# Editing an antibody Fv against a Desulfobacterales adhesin

A helical tyrosine stands out at this site on a Desulfobacterales adhesin, alongside hydrophobic strands and loops bearing glutamates and a lysine. All structures and binding outcomes described here came from computation, not measurement.

Target sequence: MINVSKPAQEQVRMYFEGKEIAPIRIFLNSGGCGGPSLAMALDEKKDTDDVFTFDDIEYVIDKDLLEKAGPVDIDFEGTGFRLESGLKPTGGCTGCSGGTCGS

Starting Fv: VH: EVQLVESGGGLVQPGGSLRLSCAASGFTFSYYDMNWVRQAPGKGLEWVSYINRAGNTIYYADSVKGRFTISRDNAKNSLYLQMNSLRAEDTAVYYCARFQEIFIFGVLADLLDYWGQGTLVTVSS VL: DIVMTQSPLSLPVTPGEPASISCRSSQSLVLGNGYSYLDWYLQKPGQSPQLLIYLTSFRASGVPDRFSGSGSGTDFTLKISRVEAEDVGVYYCMQNIELPTFGQGTRLEIK

Predicted structure:
Amino acid sequence: MINVSKPAQEQVRMYFEGKEIAPIRIFLNSGGCGGPSLAMALDEKKDTDDVFTFDDIEYVIDKDLLEKAGPVDIDFEGTGFRLESGLKPTGGCTGCSGGTCGS
Amino acid sequence: EVQLVESGGGLVQPGGSLRLSCAASGFTFSYYDMNWVRQAPGKGLEWVSYINRAGNTIYYADSVKGRFTISRDNAKNSLYLQMNSLRAEDTAVYYCARFQEIFIFGVLADLLDYWGQGTLVTVSS
Amino acid sequence: DIVMTQSPLSLPVTPGEPASISCRSSQSLVLGNGYSYLDWYLQKPGQSPQLLIYLTSFRASGVPDRFSGSGSGTDFTLKISRVEAEDVGVYYCMQNIELPTFGQGTRLEIK
């Protein structure tokens, strides 16, 4: 249901270098250009989560969210993570960096 | 439910010392970087100090450098602020606040997502 | 130090009407990815601050969609499309591209 590409796994490993490893939550944030989008944050595992392990790092996501969004693909290209899913809003705004998308 | 509870505030004379504590519950304290933020009565917010989750990276606002010491004890789920050489301008409500890191579109952002209720420090002659 | 300047400092609003708060930074808050490191906090009367908006335009968990943020670089705006009585308090912008600094606050009041 969740795939984490090899480049993305490497970036997450580098993020945790020298730090205590914690679960990474995939969640739906509000606002931003193009409406709701998936993001990642540190969080604790909860009873309401599905748990996926890549490179000994746990990725957690609310079961209901995964059912709506799945499958989720996490990749890293250039300087950033890309989270792709089955959620309808995919973000059509390319001007967020120019100050007109979130204005 | 995330809770942060500050204590140790009170009345102190200029040049005195206080130690503030922040007790964390409802989350794994060792996963999060922590901050102190203060607010003088009737005034705005001022960031004071930061400590990373390992306790080995620490920053201070210039206004408190050399006088305040932040520390944490992850086994006790506690954050501390030792305040020495207190001045009248240090009078404020002191909040502890959690940093939540967010990964979005190749951006790493740190957010003060939960704050305690604050503890009042009054420095007056 | 990055100085954050808010306007207005006091904002009386009729319930049900829109509100707009400006925040300006003394330096660009944009990194190479194009995102601006500007957050908004609300301190309701007698309460500690709470996060509203992060990275200019993303709403924190539980924040109603009547709150929206916009801007880029040095000029930012928080909008409330329809003010409710529970929105009363002091709004702070904060830069987090380096060690945090806050704006001086905008007091929103019902008139």

Residues were numbered sequentially along each chain, without an antibody numbering scheme. In the starting model, CDR-H3 covered the target's Tyr15 and neighboring strands, CDR-H1 met target Glu20 and Glu44, and CDR-L2 lay along the target's Asn29–Gly32 loop. This Fv was the first working design, and each round was built on and compared with the working design of the time.

## Round 1

Heavy-chain Q100E replaced a glutamine hydrogen-bonded to the backbone of target Leu42. The edit was predicted to diminish binding and was dropped. No reliable pose emerged. Glutamate lacks the amide's hydrogen-bond donor, which may explain the loss.

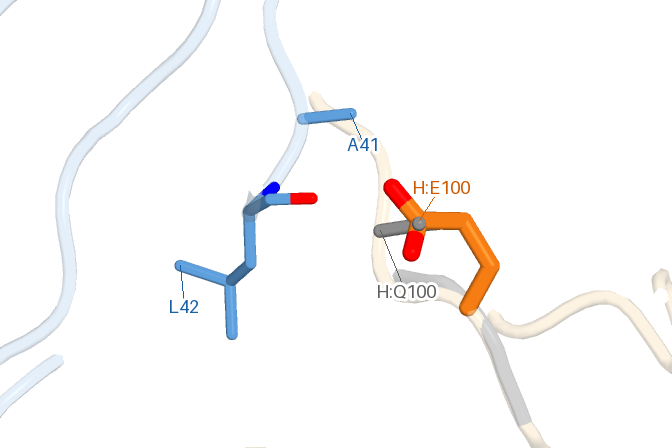
Heavy-chain Q100E, overlaid on the earlier pose near target Ala41 and Leu42, with the old side chain gray, the new orange and target residues blue. Each close-up shows one of several predicted models, with close polar atoms joined by dashes; the text goes by what most predictions agree on, which may be fewer bonds.

## Round 2

Heavy-chain Y31F, F103S and F105L came together. Tyr31 had rested on target Glu20, Ala22, Pro23 and Glu44, Phe103 had covered target Tyr15, Met40 and Phe81, and Phe105 had only grazed the surface. The calculation disfavored the set, and the pose became uncertain. Removing the well-packed Phe103 ring was a plausible cause, though not isolated.

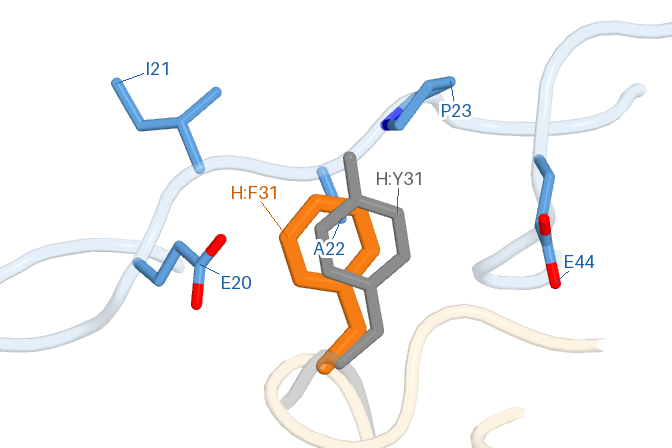
Heavy-chain Y31F, overlaid on the earlier pose near target Glu20–Pro23 and Glu44.

## Round 3

The edits were heavy-chain S30V, I102V and G106Y. Ser30 had hydrogen-bonded to target Glu20, Ile102 had touched target Phe27, and Gly106 had skimmed target Thr79–Phe81. Predicted binding was about the same, so the working design stayed. Both valines packed against the old partners, while Tyr106 lay on target Thr79 and Gly80 and hydrogen-bonded to Arg82. Gains may have offset the lost serine bond.

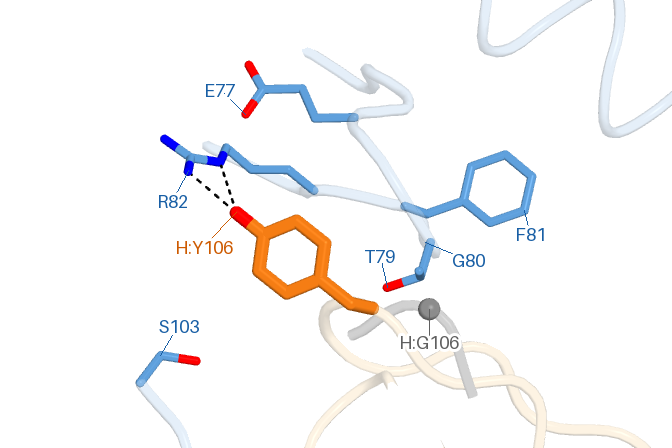
Heavy-chain G106Y beside target Thr79–Arg82.

## Round 4

Heavy-chain Y31N and Y32F accompanied light-chain G34A. Tyr31 had spanned the target's Glu20–Pro23 loop, Tyr32 had hydrogen-bonded to the target Leu42 backbone, and Gly34 had brushed target Ser97. The combination was computed to be unfavorable and was discarded. It could not be placed with confidence, possibly because it removed both a broad ring and a bonding hydroxyl.

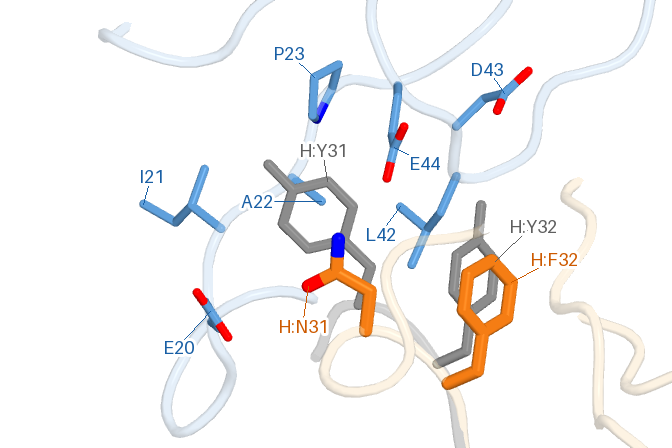
Heavy-chain Y31N and Y32F near target Glu20–Pro23 and Leu42–Glu44.

## Round 5

Heavy-chain Y31W and L112F were joined by light-chain G32K. Only Tyr31 had held steady contacts, with target Glu20, Ala22, Pro23 and Glu44. These edits were predicted to boost binding, and all entered the working design. Trp31 retained that packing and added a hydrogen bond to Glu20, while the other new residues made no lasting contact. An indole offers both a wide face and an NH donor, making it the likeliest contributor, although it was not tested alone.

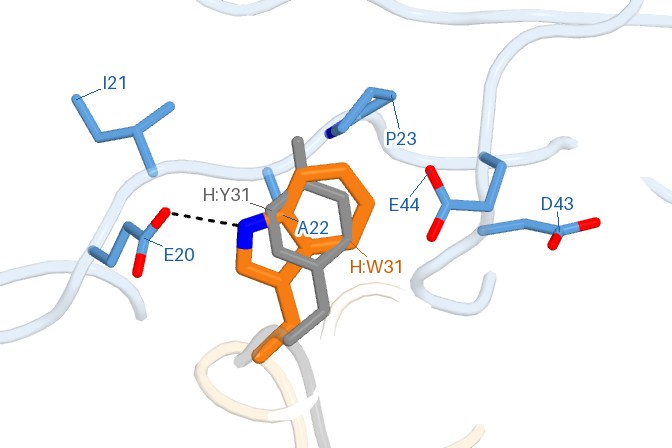
Heavy-chain Y31W against target Glu20–Pro23, Asp43 and Glu44.

## Round 6

The light chain received S36A, Y54R and F58R. Ser36 had lacked a steady partner, framework Tyr54 had hydrogen-bonded to target Asn29, and Phe58 had lain on target Asn29, Gly31 and Gly32. The calculation strongly disfavored the variant, which had no dependable pose. Flexible, charged arginines may have been poor substitutes for rings against this uncharged, glycine-rich loop.

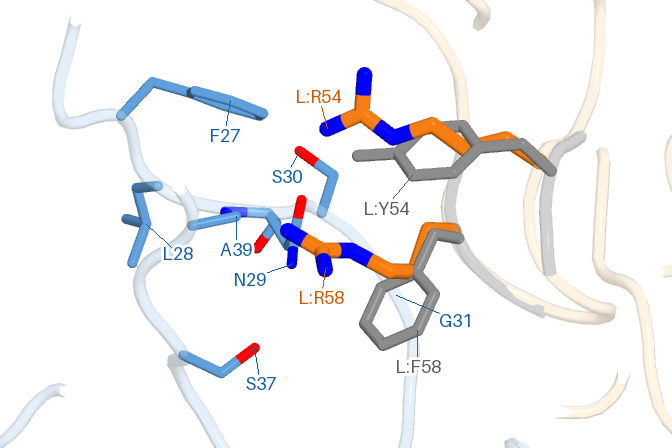
Light-chain F58R and Y54R, overlaid on the earlier pose near target Phe27–Gly31.

## Round 7

Heavy-chain W31D and I104P were combined with light-chain S36L. Trp31 had bridged target Glu20 and Glu44, Ile104 had touched target Ala39, and Ser36 had made no stable contact. Binding was predicted to diminish sharply, and the set was rejected. The pose was unresolved. Aspartate could have been repelled by the glutamates, and proline could have distorted CDR-H3.

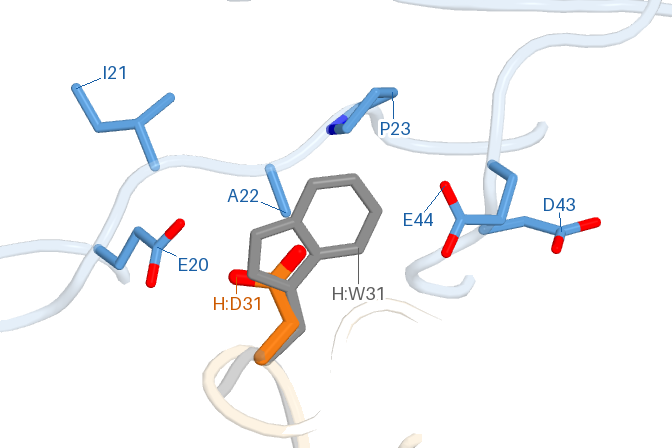
Heavy-chain W31D, overlaid on the earlier pose near target Glu20–Pro23 and Glu44.

## Round 8

Heavy-chain S30T and Y32H were paired with light-chain Y54R. Ser30 had hydrogen-bonded to target Glu20 and Tyr54 to target Asn29, while Tyr32 had met the target Leu42 backbone in the starting model. The result was computed to be highly unfavorable, with no trustworthy pose. Y54R was shared with round 6, casting suspicion on it without proving it responsible.

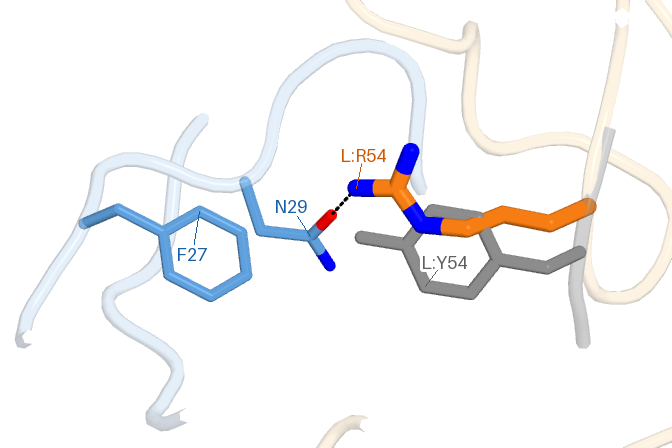
Light-chain Y54R near target Phe27 and Asn29.

## Round 9

Light-chain G34Y replaced a glycine that skirted target Gly98 and Gly99. The calculation was essentially indifferent, and the edit was not kept. The tyrosine only brushed target Gly99 and Thr100, suggesting that this peripheral position offered a ring little to grip.

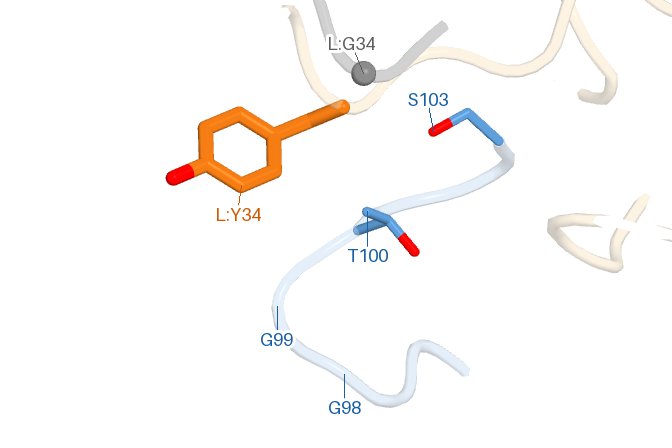
Light-chain G34Y near target Gly98–Thr100.

## Round 10

Heavy-chain R53Q changed an arginine that hydrogen-bonded to target Tyr15 and pressed against target Lys19, bringing positive charges close together. This edit was favored by the calculation and carried forward. Glutamine still packed against Lys19 but lost the Tyr15 bond. Relief of charge repulsion apparently outweighed that loss.

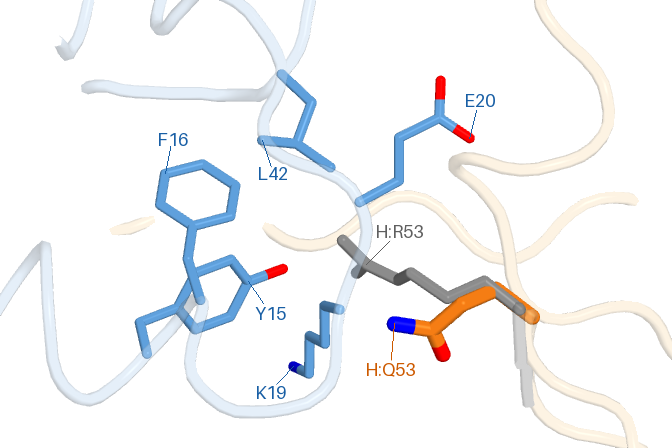
Heavy-chain R53Q near target Tyr15, Lys19 and Glu20.

## Round 11

Heavy-chain I102V came with light-chain Y35K and Y37L. Ile102 had contacted target Phe27, Tyr35 had lain on target Gly98 and Gly99 with a backbone hydrogen bond, and Tyr37 had lacked a regular partner. Predicted binding hardly moved, and none was adopted. Val102 still reached Phe27, whereas neither light-chain replacement held the target, so the contact with its tail seemed dispensable.

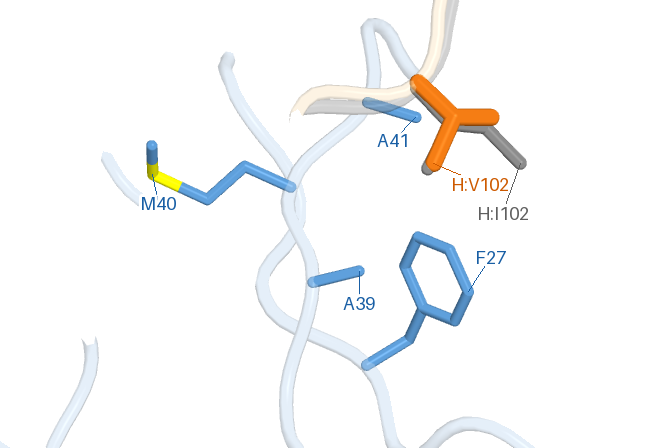
Heavy-chain I102V beside target Phe27 and Ala39–Ala41.

## Round 12

Heavy-chain S30G was tried with light-chain F58I and R59S. Ser30 had bonded to target Glu20, Phe58 had covered target Asn29, Gly31 and Gly32, and Arg59 had paired backbones with target Ser30. The edits were predicted to diminish binding and were set aside. Ser59 preserved the backbone bond, but Gly30 scarcely reached Glu20, Ile58 touched only Asn29, and light-chain Tyr54 lost its hydrogen bond. Thinner contact on both flanks probably accounted for the decline.

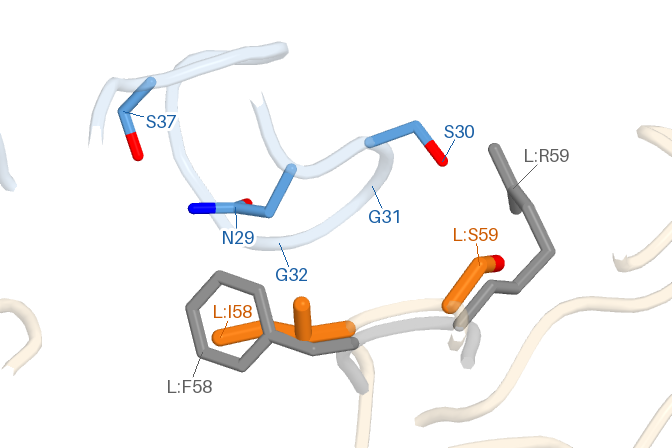
Light-chain F58I and R59S along target Asn29–Gly32.

## Round 13

Heavy-chain T28R replaced a threonine whose backbone and side chain hydrogen-bonded to target Glu44. The edit was computed to be unfavorable, and threonine stayed. Arginine formed a salt bridge with target Glu20 but abandoned Glu44. An exposed ion pair was apparently worth less than the short residue's close fit.

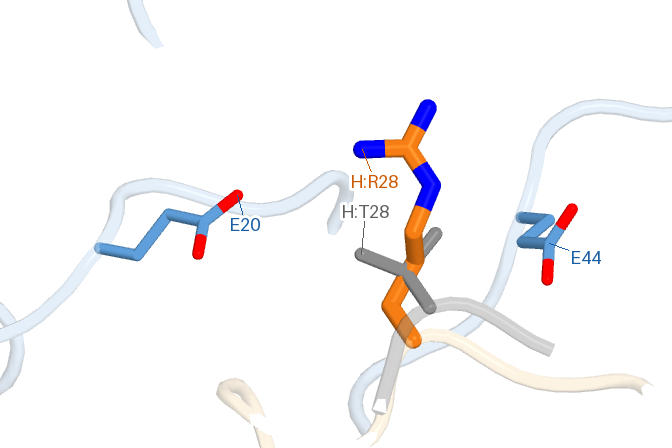
Heavy-chain T28R with target Glu20 and Glu44.

## Round 14

Heavy-chain G106Y and L108M accompanied light-chain F58Y. Gly106 had skimmed target Thr79–Phe81, Leu108 had touched target Tyr15, and Phe58 had covered the target's Asn29 loop. The calculation showed no clear preference, leaving the working design unchanged. Met108 and Tyr58 reproduced the old contacts, consistent with conservative replacement. Tyr106 packed against target Gly80 and paired backbones with Phe81, without evident net benefit.

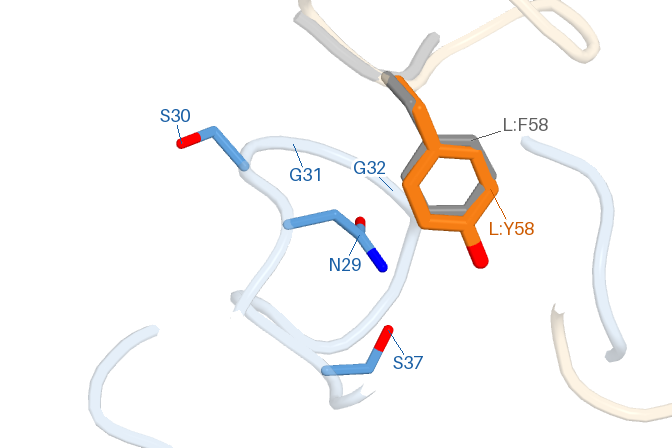
Light-chain F58Y along target Asn29–Gly32.

## Round 15

Heavy-chain W31M was combined with light-chain S36T and Y54F. Trp31 had packed against and hydrogen-bonded to target Glu20, Ser36 had grazed target Gly98, and Tyr54 had bonded to target Asn29. A large drop in binding was predicted, and the set was discarded. No credible pose remained, perhaps because the indole and the tyrosine hydroxyl disappeared together.

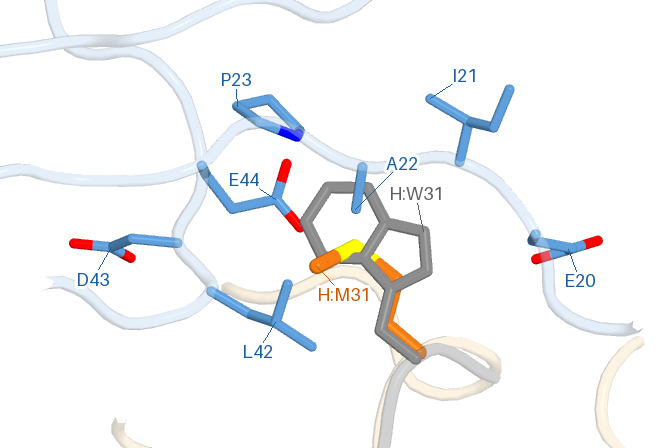
Heavy-chain W31M near target Glu20–Pro23 and Leu42–Glu44.

## Round 16

Heavy-chain D33G, A54V and A109I altered residues with no persistent target contact. The calculation favored them, and all joined the working design. Val54 just reached target Gly18 and Lys19, the others still lacked steady contacts, and heavy-chain Leu108 left target Tyr15. The contacts did not explain the gain, though altered loop shape may have contributed.

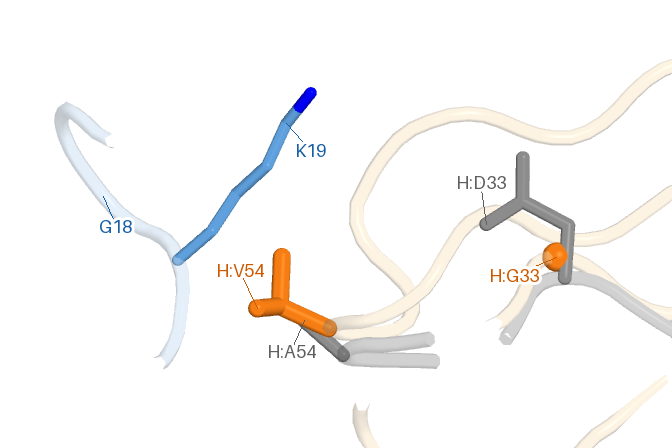
Heavy-chain A54V and D33G with target Gly18 and Lys19.

## Round 17

Heavy-chain I104H replaced the isoleucine resting on target Ala39. It was predicted to diminish binding and was not retained. Histidine nevertheless kept that contact, reached target Asn29 and hydrogen-bonded to target Ser37. The cost of burying a polar ring may have exceeded those gains.

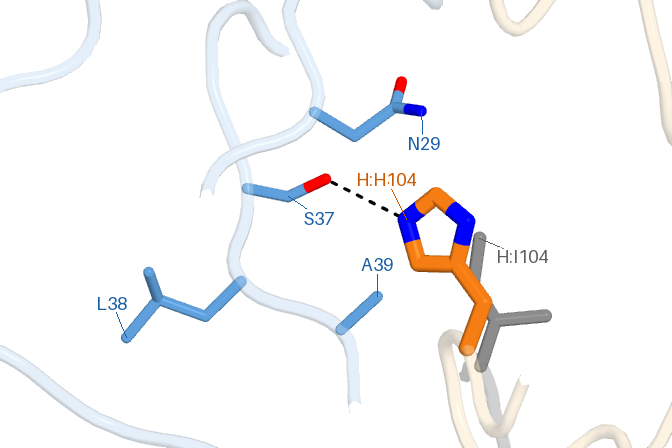
Heavy-chain I104H near target Asn29 and Ser37–Ala39.

## Round 18

Heavy-chain F105L shortened a side chain lying against target Ser37. The edit was computed to be roughly neutral, and phenylalanine remained. Leucine made only glancing contact, while heavy-chain Ile104 gained target Asn29 and heavy-chain Gln100 lost its bond to target Leu42. The ring appeared to contribute little.

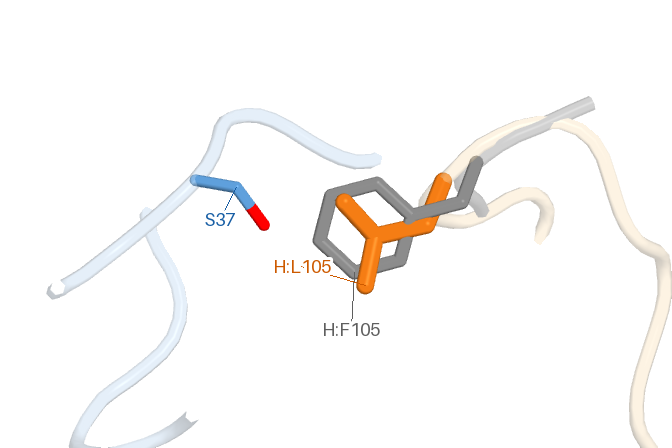
Heavy-chain F105L beside target Ser37.

## The final design and the target's preferences

The best design was that of round 16, carrying heavy-chain Y31W, D33G, R53Q, A54V, A109I and L112F with light-chain G32K. Its predicted binding was far better than that of the starting Fv, and its modelled interface was moderately confident.

Final Fv: VH: EVQLVESGGGLVQPGGSLRLSCAASGFTFSWYGMNWVRQAPGKGLEWVSYINQVGNTIYYADSVKGRFTISRDNAKNSLYLQMNSLRAEDTAVYYCARFQEIFIFGVLIDLFDYWGQGTLVTVSS VL: DIVMTQSPLSLPVTPGEPASISCRSSQSLVLKNGYSYLDWYLQKPGQSPQLLIYLTSFRASGVPDRFSGSGSGTDFTLKISRVEAEDVGVYYCMQNIELPTFGQGTRLEIK

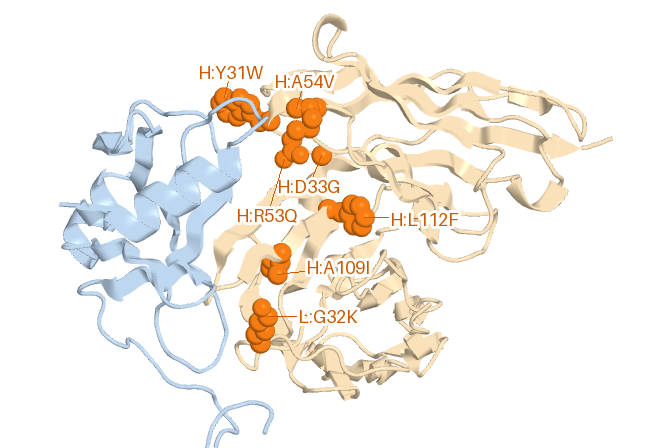
The final complex, with the target pale blue, the Fv pale orange and side chains differing from the start as orange spheres.

The predictions favored a hydrophobic CDR-H3, with heavy-chain Phe103 over target Tyr15, Met40 and Phe81, isoleucine or valine at 102 against target Phe27, and Ile104 on target Ala39. Around this core they favored neutral hydrogen-bonding residues on the heavy chain: Thr28 for target Glu44, Gln100 for the target Leu42 backbone and, on evidence from combined edits, Trp31 across target Glu20–Pro23. On the light chain, combined edits likewise pointed to Tyr54 for target Asn29 and an aromatic ring at 58 over the glycine-rich loop.

The calculations argued against positive charge facing target Lys19 and, on the heavy chain, against glutamate at 100, arginine at 28 and histidine at 104. Extra hydrogen bonds or salt bridges did not by themselves improve predicted binding when they displaced a well-matched side chain.